Designing a nanobody against a PqqD family protein

The target is a PqqD family protein from Vallitalea, or possibly one domain of it.

Target sequence: MLITRKMGVIDRFEPEEEEYLLYDSNKNRIKILNKTGAYIWSLIPDNEFINVDDITNELNKKFDTQVGNEKIKEDAKLFVSDLIKGEVVVAREE

Starting nanobody: QVQLVESGGGLVQAEGSLRLSCLVSGDVYRVEYMGWYRQAPGKQREFVARITGDGTLNYADSVRGRFTISKDNSKKTLYLQMGSLQPEDTAVYYCRLGSFTIYWGQGTQVTVSS

Computed backbone of the complex, before any changes:
Amino acid sequence: MLITRKMGVIDRFEPEEEEYLLYDSNKNRIKILNKTGAYIWSLIPDNEFINVDDITNELNKKFDTQVGNEKIKEDAKLFVSDLIKGEVVVAREE
Amino acid sequence: QVQLVESGGGLVQAEGSLRLSCLVSGDVYRVEYMGWYRQAPGKQREFVARITGDGTLNYADSVRGRFTISKDNSKKTLYLQMGSLQPEDTAVYYCRLGSFTIYWGQGTQVTVSS
Repeated sequence: MLITRKMGVIDRFEPEEEEYLLYDSNKNRIKILNKTGAYIWSLIPDNEFINVDDITNELNKKFDTQVGNEKIKEDAKLFVSDLIKGEVVVAREE
Repeated sequence: QVQLVESGGGLVQAEGSLRLSCLVSGDVYRVEYMGWYRQAPGKQREFVARITGDGTLNYADSVRGRFTISKDNSKKTLYLQMGSLQPEDTAVYYCRLGSFTIYWGQGTQVTVSS
């Protein structure tokens, strides 16, 4: 599955709460991400499509020593699916 | 889609007790914490209590010893048992759940009369 950011989605980091805000100007909606969710979002470009497996591989490198390493890859795929359902990410077939 | 719905608020006299509930609906993965915040009129929202994913409990100093946070995973419900309530505990109480996405409930009003 190939993914990219939807056009018109703006992000902002709120340092006091360590939260990332995604604002979809077309839908006037806000999504709030924690630090890990924001890191996953940072791997998704806005100018090209990437494979979802590239995201899970980058997560594997970053969190290699964490308990439940396969679990984080599974959770990241669910999170990407939520971003697609929330219409802040666009998906297409490979 | 995750939703948080608070209930159990209301009017109570000073020194009284209330139990708040927060029902979590939807598919939740990788919960890092669940907690309660409150906002009194004209004040900023403030932390009240939380349970982290490893079961650690944290309380604001203003409620320590009077409030108890707990959860029931089988019912997908977070609780706040509030005892020895005082007028300064009057606020809208919000449930918060932190995963990769952060969720807030709509709040439930607690009013403590003297």

The target's site combines helical residues (Thr36, Gly37, Ile40, Ile72, Asp75, Ala76, Leu78, Phe79, Asp82, Leu83), strand residues (Glu18, Glu19, Lys31 to Leu33) and loop residues (Glu17, Asn34). Numbering is sequential along each chain and follows no antibody scheme.

All structures and outcomes here are computed, from models assessed where the two proteins meet, and none is measured. Every change is made in the binder, on the best design so far, called the incumbent, and is carried forward only if the new design beats it.

1. What follows from changing glycine 53 to serine and phenylalanine 100 to proline? Gly53, in CDR2, has no regular target contact. Phe100, in CDR3, pairs its backbone with the target's Asn34 and packs against Thr36, Gly37, Ile40, Asp75 and Phe79. Prediction: the design is far inferior by the score, and the model cannot place it reliably. Proline lacks both an aromatic ring and a backbone NH, a plausible cause, though the two changes cannot be separated.

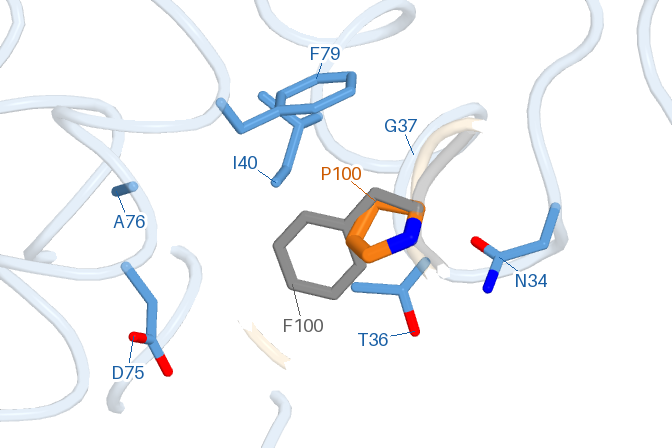
Phenylalanine 100 to proline near the target's Asn34, Ile40 and Phe79, with the old side chain gray, the new one orange and target residues blue. These views use one predicted model apiece and draw its polar contacts as dashes; a bond that most other predictions lack is treated as absent in the text.

2. How does the binder fare with tyrosine 29 to lysine and threonine 101 to leucine? Tyr29, in CDR1, rests on the target's Asp75, Leu78 and Phe79 and hydrogen-bonds to Asp82. Thr101, in CDR3, only grazes the target's Lys31, Ile32, Leu33 and Phe79. Prediction: it is less likely to bind, by the model, and its position is uncertain. Losing the tyrosine ring may cost packing, but either change could be responsible.

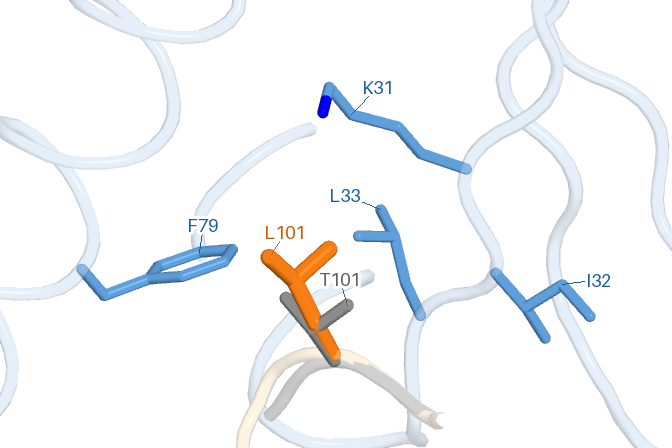
Threonine 101 to leucine, beside the target's Lys31, Ile32, Leu33 and Phe79.

3. What about threonine 101 to tyrosine, alone? A large ring with a hydroxyl replaces a small residue that scarcely reaches the target's Lys31 to Leu33 and Phe79. Prediction: predicted affinity decreases, and no dependable complex emerges. The contacts do not explain this, although a hydroxyl could be hard to accommodate among nonpolar neighbours.

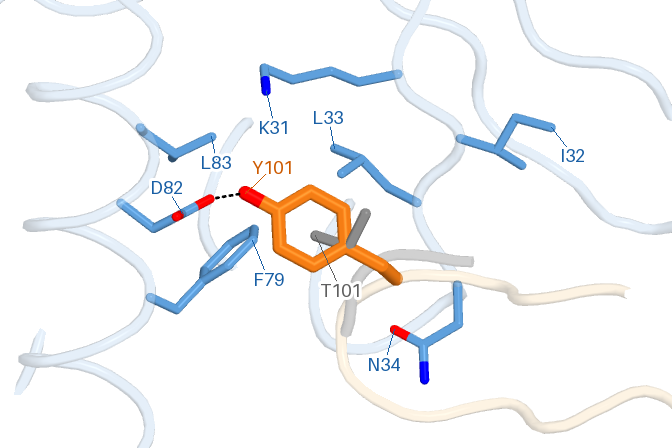
Threonine 101 to tyrosine, with the target's Lys31, Leu33, Phe79, Asp82 and Leu83.

4. What does phenylalanine 100 to serine do? The old ring lies against the target's Thr36, Gly37, Ile40, Asp75 and Phe79, while its backbone bonds to Asn34. Prediction: the design is much less likely to bind, by the model, with no trustworthy placement. Serine can still form backbone hydrogen bonds, so the missing ring is the likely cause.

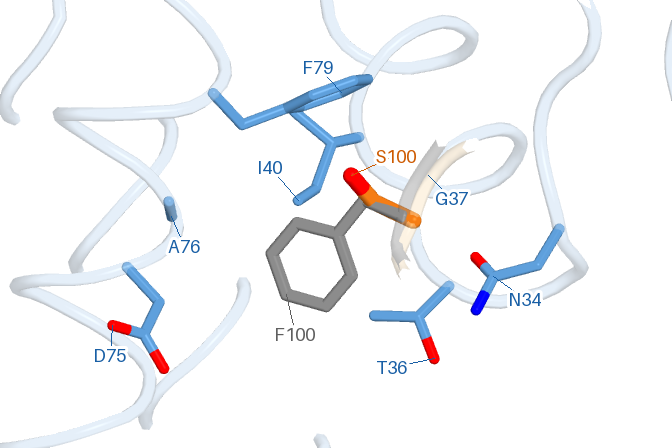
Phenylalanine 100 to serine, overlaid on the earlier design's pose near the target's Gly37, Ile40 and Phe79.

5. Suppose we change isoleucine 102 to arginine? This CDR3 residue packs against the target's Glu19, Ile32, Leu33 and Asn34, and shares a backbone hydrogen bond with Ile32. Prediction: the result is inferior by the score, and the binding arrangement is unresolved. Arginine could in principle pair with Glu19, but compact, nonpolar packing against the strand seems to matter more.

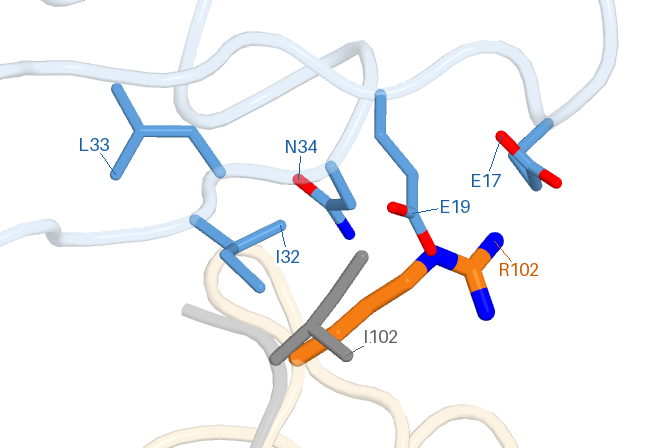
Isoleucine 102 to arginine, superimposed on the earlier design's pose by the target's Glu19, Ile32 and Leu33.

6. Where does phenylalanine 100 to methionine lead? One hydrophobic side chain replaces another in the spot bordered by the target's Gly37, Ile40 and Phe79. Prediction: predicted affinity decreases, and the model is unsure how the proteins meet. A flexible chain probably fills this space less well than a flat, rigid ring.

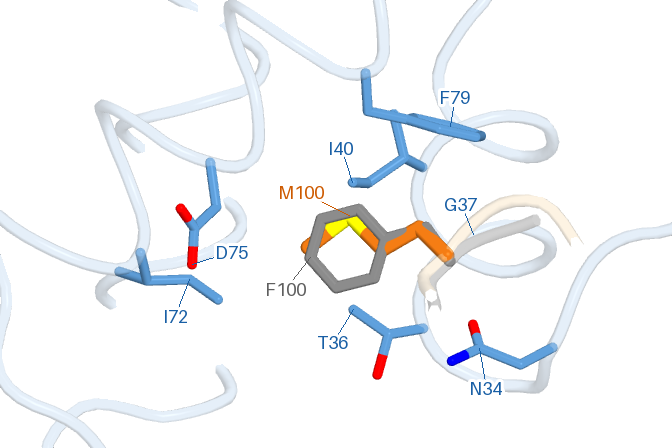
Phenylalanine 100 to methionine, among the target's Thr36, Gly37, Ile40 and Phe79.

7. What if serine 99 to phenylalanine accompanies phenylalanine 100 to methionine? Ser99, in CDR3, hydrogen-bonds through its backbone to the target's Asn34, and Phe100 packs on the helices. Prediction: this design is inferior by the score, with no settled orientation. Methionine alone also loses, and a ring one position earlier apparently cannot make up for it.

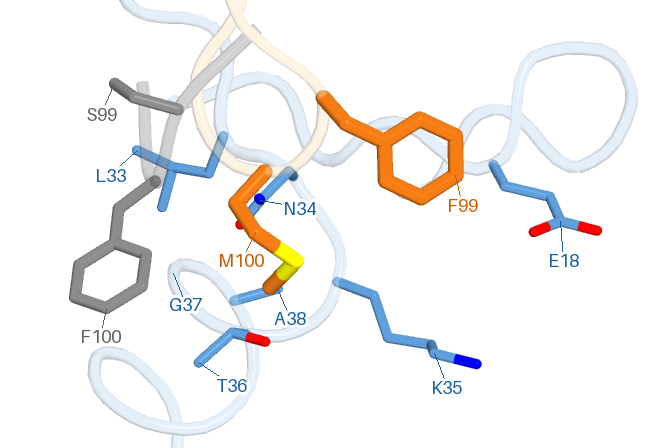
Serine 99 to phenylalanine and phenylalanine 100 to methionine, laid onto the earlier design's pose near the target's Asn34, Thr36 and Gly37.

8. What comes of arginine 96 to leucine with phenylalanine 100 to histidine? Arg96, in CDR3, forms a salt bridge with the target's Glu19, while Phe100 contacts Ile40, Phe79 and their neighbours. Prediction: predicted affinity decreases sharply, and the complex is poorly defined. Leucine cannot form the salt bridge, and histidine is smaller and more polar than phenylalanine, so both may contribute.

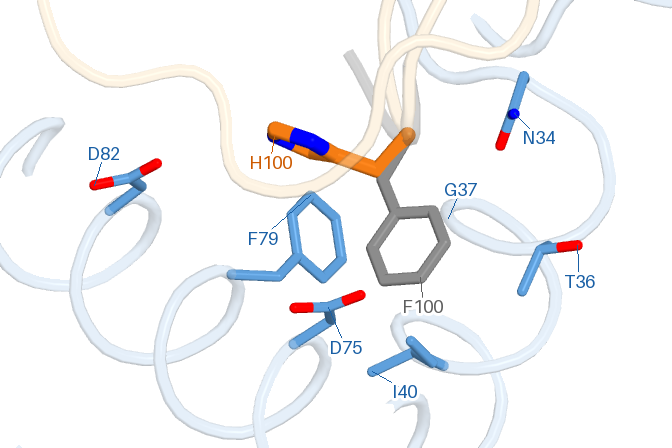
Phenylalanine 100 to histidine, overlaid on the earlier design's pose beside the target's Ile40, Asp75 and Phe79.

9. How does serine 99 to tyrosine compare? The serine's contact is a backbone hydrogen bond to the target's Asn34. Prediction: the design is far inferior by the score and cannot be positioned with confidence. Tyrosine has the same backbone groups, so its bulk may crowd the loop where it approaches Asn34.

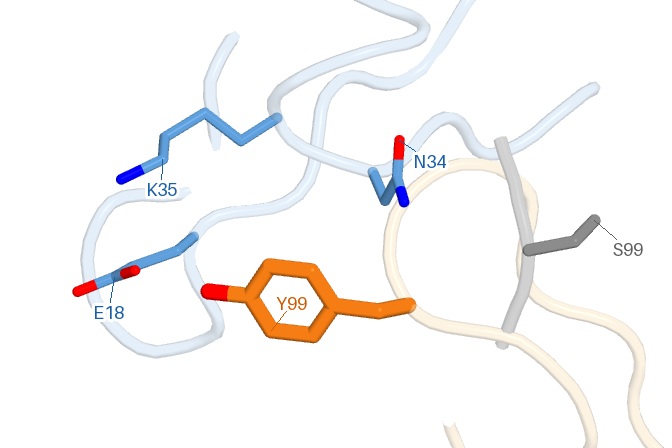
Serine 99 to tyrosine, superimposed on the earlier design's pose near the target's Glu18, Asn34 and Lys35.

10. And isoleucine 102 to lysine? The isoleucine sits against the target's Glu19 and the stretch from Ile32 to Asn34. Prediction: by the model, binding is much less likely, and no reliable arrangement appears. As with arginine, a long charged chain seems a poor substitute for branched hydrophobic packing, even beside an acid.

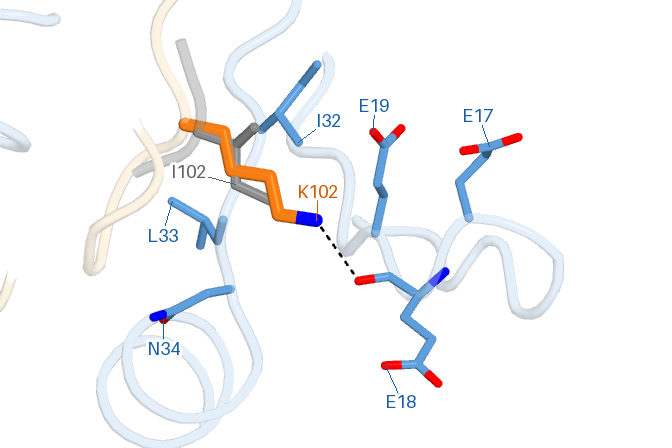
Isoleucine 102 to lysine, with the target's Glu19, Ile32, Leu33 and Asn34.

11. What is the effect of tyrosine 29 to methionine? The tyrosine covers the target's Asp75, Leu78 and Phe79 and hydrogen-bonds to Asp82. Prediction: predicted affinity decreases greatly, leaving the binder's placement in doubt. Methionine offers neither a broad ring nor a hydroxyl, and this helix face probably uses both.

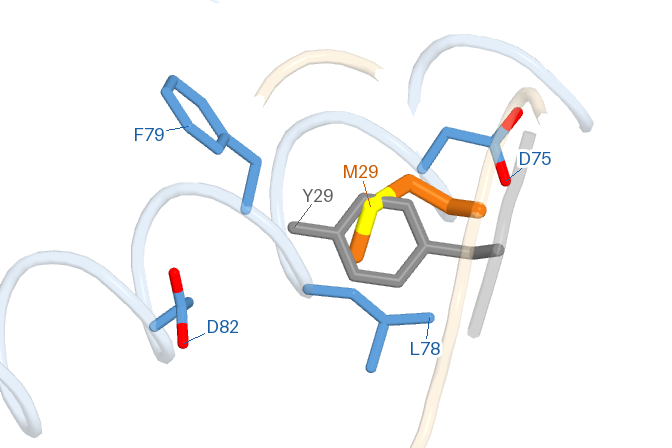
Tyrosine 29 to methionine, facing the target's Asp75, Leu78, Phe79 and Asp82.

12. What happens with glutamate 32 to valine? The binder's Glu32, in CDR1, hydrogen-bonds to the target's Asn34. Prediction: the design is far less likely to bind, by the model, and has no well-determined position. Valine's short, nonpolar side chain cannot make that bond, which may help hold the binder in place.

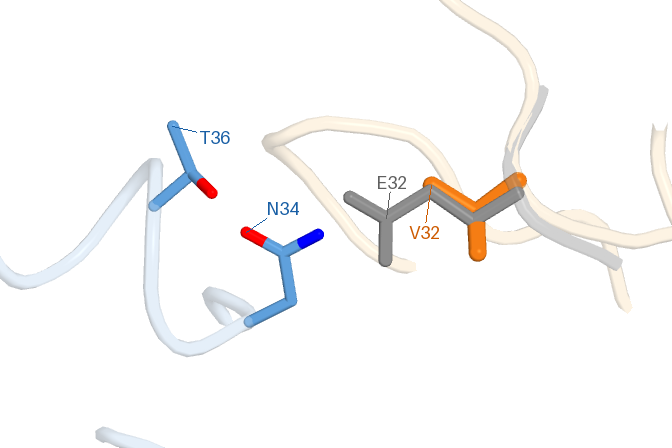
Glutamate 32 to valine, near the target's Asn34 and Thr36.

13. How do glycine 98 to aspartate and threonine 101 to glutamate fare together? Gly98, in CDR3, has no consistent target contact, and Thr101 brushes the target's Lys31 to Leu33 and Phe79. Prediction: predicted affinity increases, and the design becomes the incumbent with both changes. Glu101 packs against the target's Lys31 and Leu33 and forms a salt bridge with Lys31, while Asp98 just reaches Asn34. Elsewhere, the binder's Phe100 gains contact with Ala76 and Trp104 bonds to Glu19, but Tyr29 loses its bond to Asp82 and Arg30 leaves Ile72. The charge pairing is a plausible benefit, though neither change is isolated here.

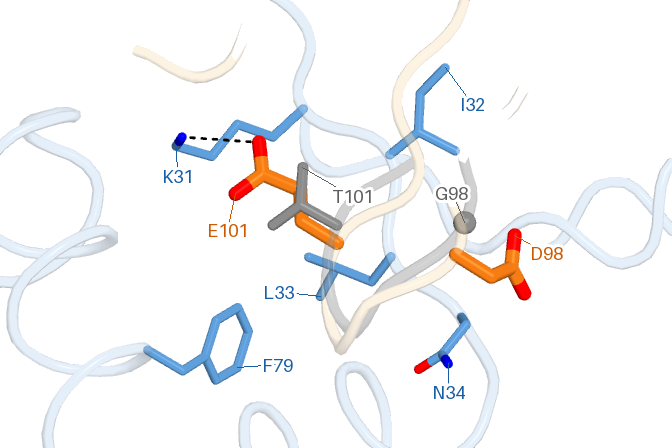
Glycine 98 to aspartate and threonine 101 to glutamate, with the target's Lys31, Leu33 and Asn34.

14. What follows from aspartate 98 to leucine? In the incumbent, the aspartate makes only marginal contact with the target's Asn34. Prediction: the design is far inferior by the score, with no convincing complex. So light a contact hardly explains the loss. Perhaps a bulky nonpolar group suits neither the loop's shape nor its polar surroundings.

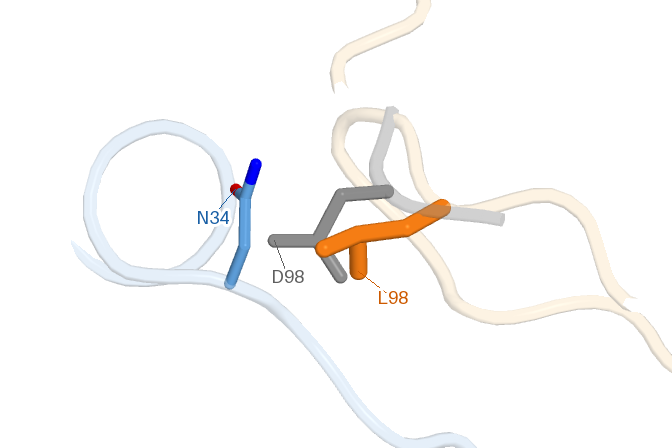
Aspartate 98 to leucine, next to the target's Asn34.

15. What does arginine 30 to glycine do? This CDR1 arginine packs against the target's Asp75 and forms a salt bridge with it. Prediction: the design is superior by the score and becomes the incumbent. Gly30 hydrogen-bonds to Asp75 through its backbone. The binder's Tyr29 regains its bond to Asp82 and also packs against it, and Asp98 bonds to Asn34, while the Phe100 contact with Ala76 and the Trp104 bond to Glu19 disappear. Glycine may let CDR1 settle closer to the helix, outweighing a salt bridge that water could readily compete with.

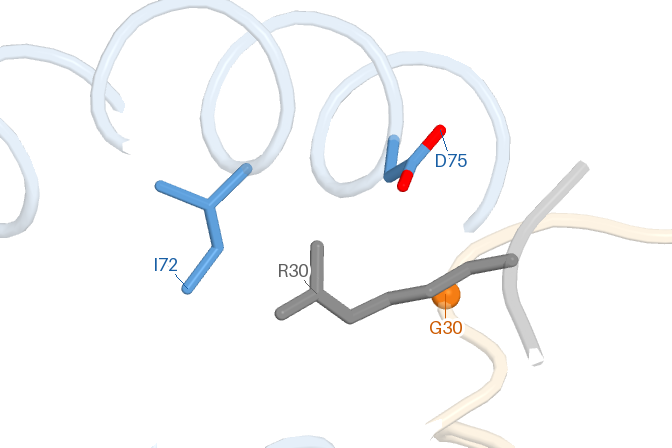
Arginine 30 to glycine, beside the target's Ile72 and Asp75.

16. What about tyrosine 29 to methionine with arginine 96 to tyrosine? Tyr29 now lies on the target's Asp75, Leu78, Phe79 and Asp82, hydrogen-bonding to the last, and Arg96 pairs with Glu19. Prediction: predicted affinity decreases steeply, and the model finds no secure placement. Methionine 29 alone causes a large loss in design 11, so this result says little about the separate cost of removing the salt bridge.

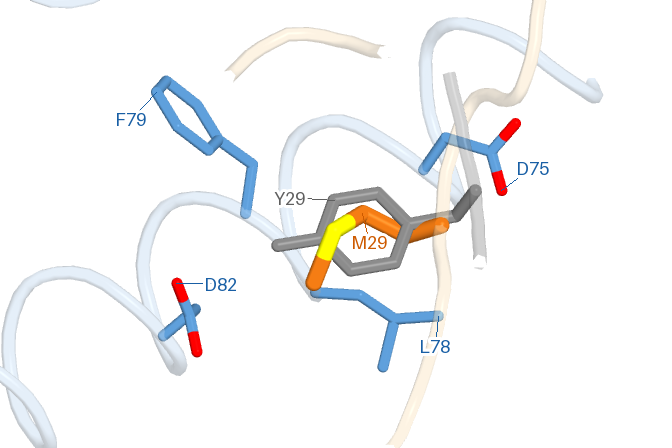
Tyrosine 29 to methionine, against the target's Asp75, Leu78, Phe79 and Asp82.

17. Suppose we combine aspartate 98 to proline with serine 99 to glycine? Both old residues hydrogen-bond to the target's Asn34, the serine through its backbone. Prediction: the design is less likely to bind, by the model. Gly99 keeps the backbone bond, but Pro98 makes no lasting target contact. The binder's Phe100 picks up Ala76, while Tyr29 loses both its packing and its bond with Asp82. A lost polar contact and a shifted loop could explain this, with neither change isolated.

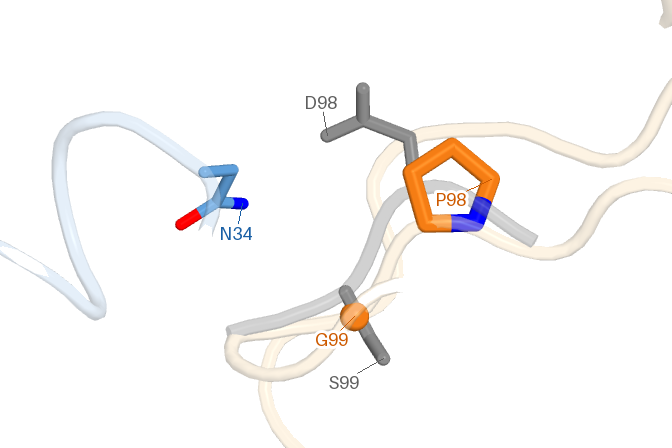
Aspartate 98 to proline and serine 99 to glycine, near the target's Asn34.

18. How does glutamate 101 to phenylalanine turn out? The glutamate packs against the target's Lys31 and forms a salt bridge with it. Prediction: predicted affinity increases, making this design the incumbent. Phe101 packs on the target's Lys31, Leu33, Phe79, Asp82 and Leu83. The binder's Arg96 adds a hydrogen bond to the backbone of Glu17, and Trp104 bonds to Glu19 again. Covering the largely nonpolar patch between strand and helix seems worth more than the charge pair. Tyrosine's loss here in design 3 may reflect its hydroxyl, or the different residues then at positions 30 and 98.

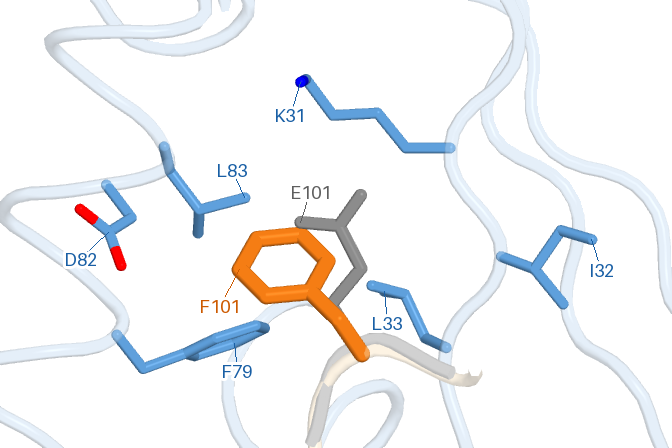
Glutamate 101 to phenylalanine, among the target's Lys31, Leu33, Phe79, Asp82 and Leu83.

19. What is the effect of tyrosine 29 to phenylalanine? The tyrosine packs on the target's Asp75, Leu78, Phe79 and Asp82, and hydrogen-bonds to Asp82. Prediction: the design is inferior by the score. Phe29 keeps all that packing but lacks the hydrogen bond, and the binder's Arg96 loses its bond to the Glu17 backbone. Since only a hydroxyl is removed, its pairing with Asp82 probably matters.

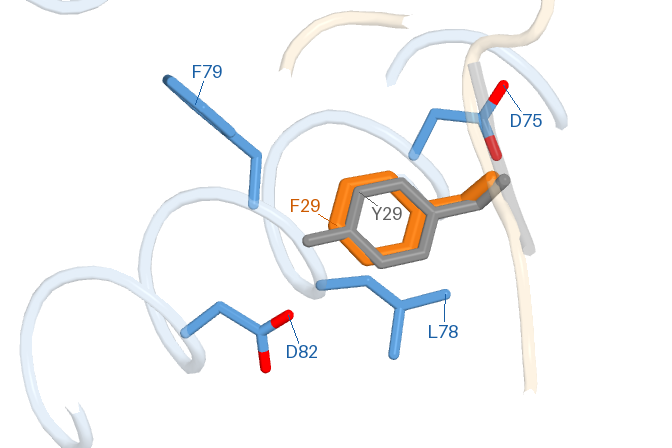
Tyrosine 29 to phenylalanine, with the target's Asp75, Leu78, Phe79 and Asp82.

The best overall is design 18, which carries arginine 30 to glycine, glycine 98 to aspartate and threonine 101 to phenylalanine. It is far superior to the start by the score, and its interface is predicted with confidence.

Final sequence: QVQLVESGGGLVQAEGSLRLSCLVSGDVYGVEYMGWYRQAPGKQREFVARITGDGTLNYADSVRGRFTISKDNSKKTLYLQMGSLQPEDTAVYYCRLDSFFIYWGQGTQVTVSS

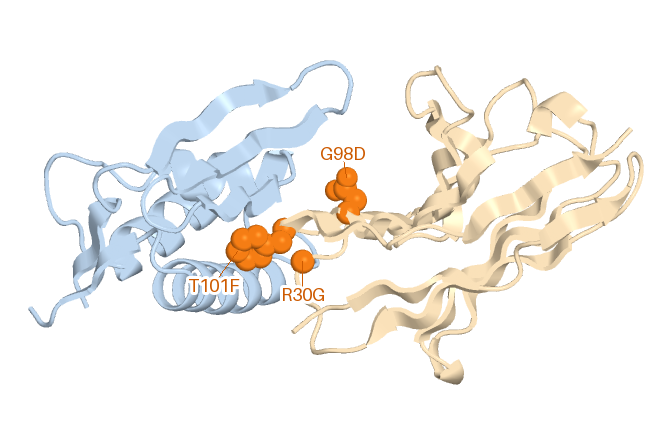
The whole final complex, with the target pale blue, the binder pale orange and side chains that differ from the start as orange spheres.

What does this target want from a binder? The predictions favor a nonpolar CDR3 core: Phe100 against the target's Gly37, Ile40 and Phe79, Phe101 across Leu33, Phe79 and Leu83, and Ile102 along the strand, with backbone hydrogen bonds to Ile32 and Asn34. In CDR1, they favor Tyr29, with its ring on the helix and its hydroxyl at the target's Asp82, followed by Gly30, whose backbone meets Asp75.

Around that core, the modelled interface is polar. The binder's Glu32, Asp98 and Ser99 backbone all bond to the target's Asn34, and Glu32 also reaches Thr36. The binder's Arg96 and framework residues Arg45 and Trp104 engage the target's Glu17 and Glu19, though none of these three is tested alone.

The predictions disfavor replacing Tyr29 or Phe100, putting a positive charge at 102, and using valine at 32, leucine at 98 or a bulky ring at 99. Tyrosine at 101 also loses in the starting background. Nor do they favor keeping a salt bridge for its own sake: at binder positions 30 and 101, a backbone bond and broader packing, respectively, come out ahead.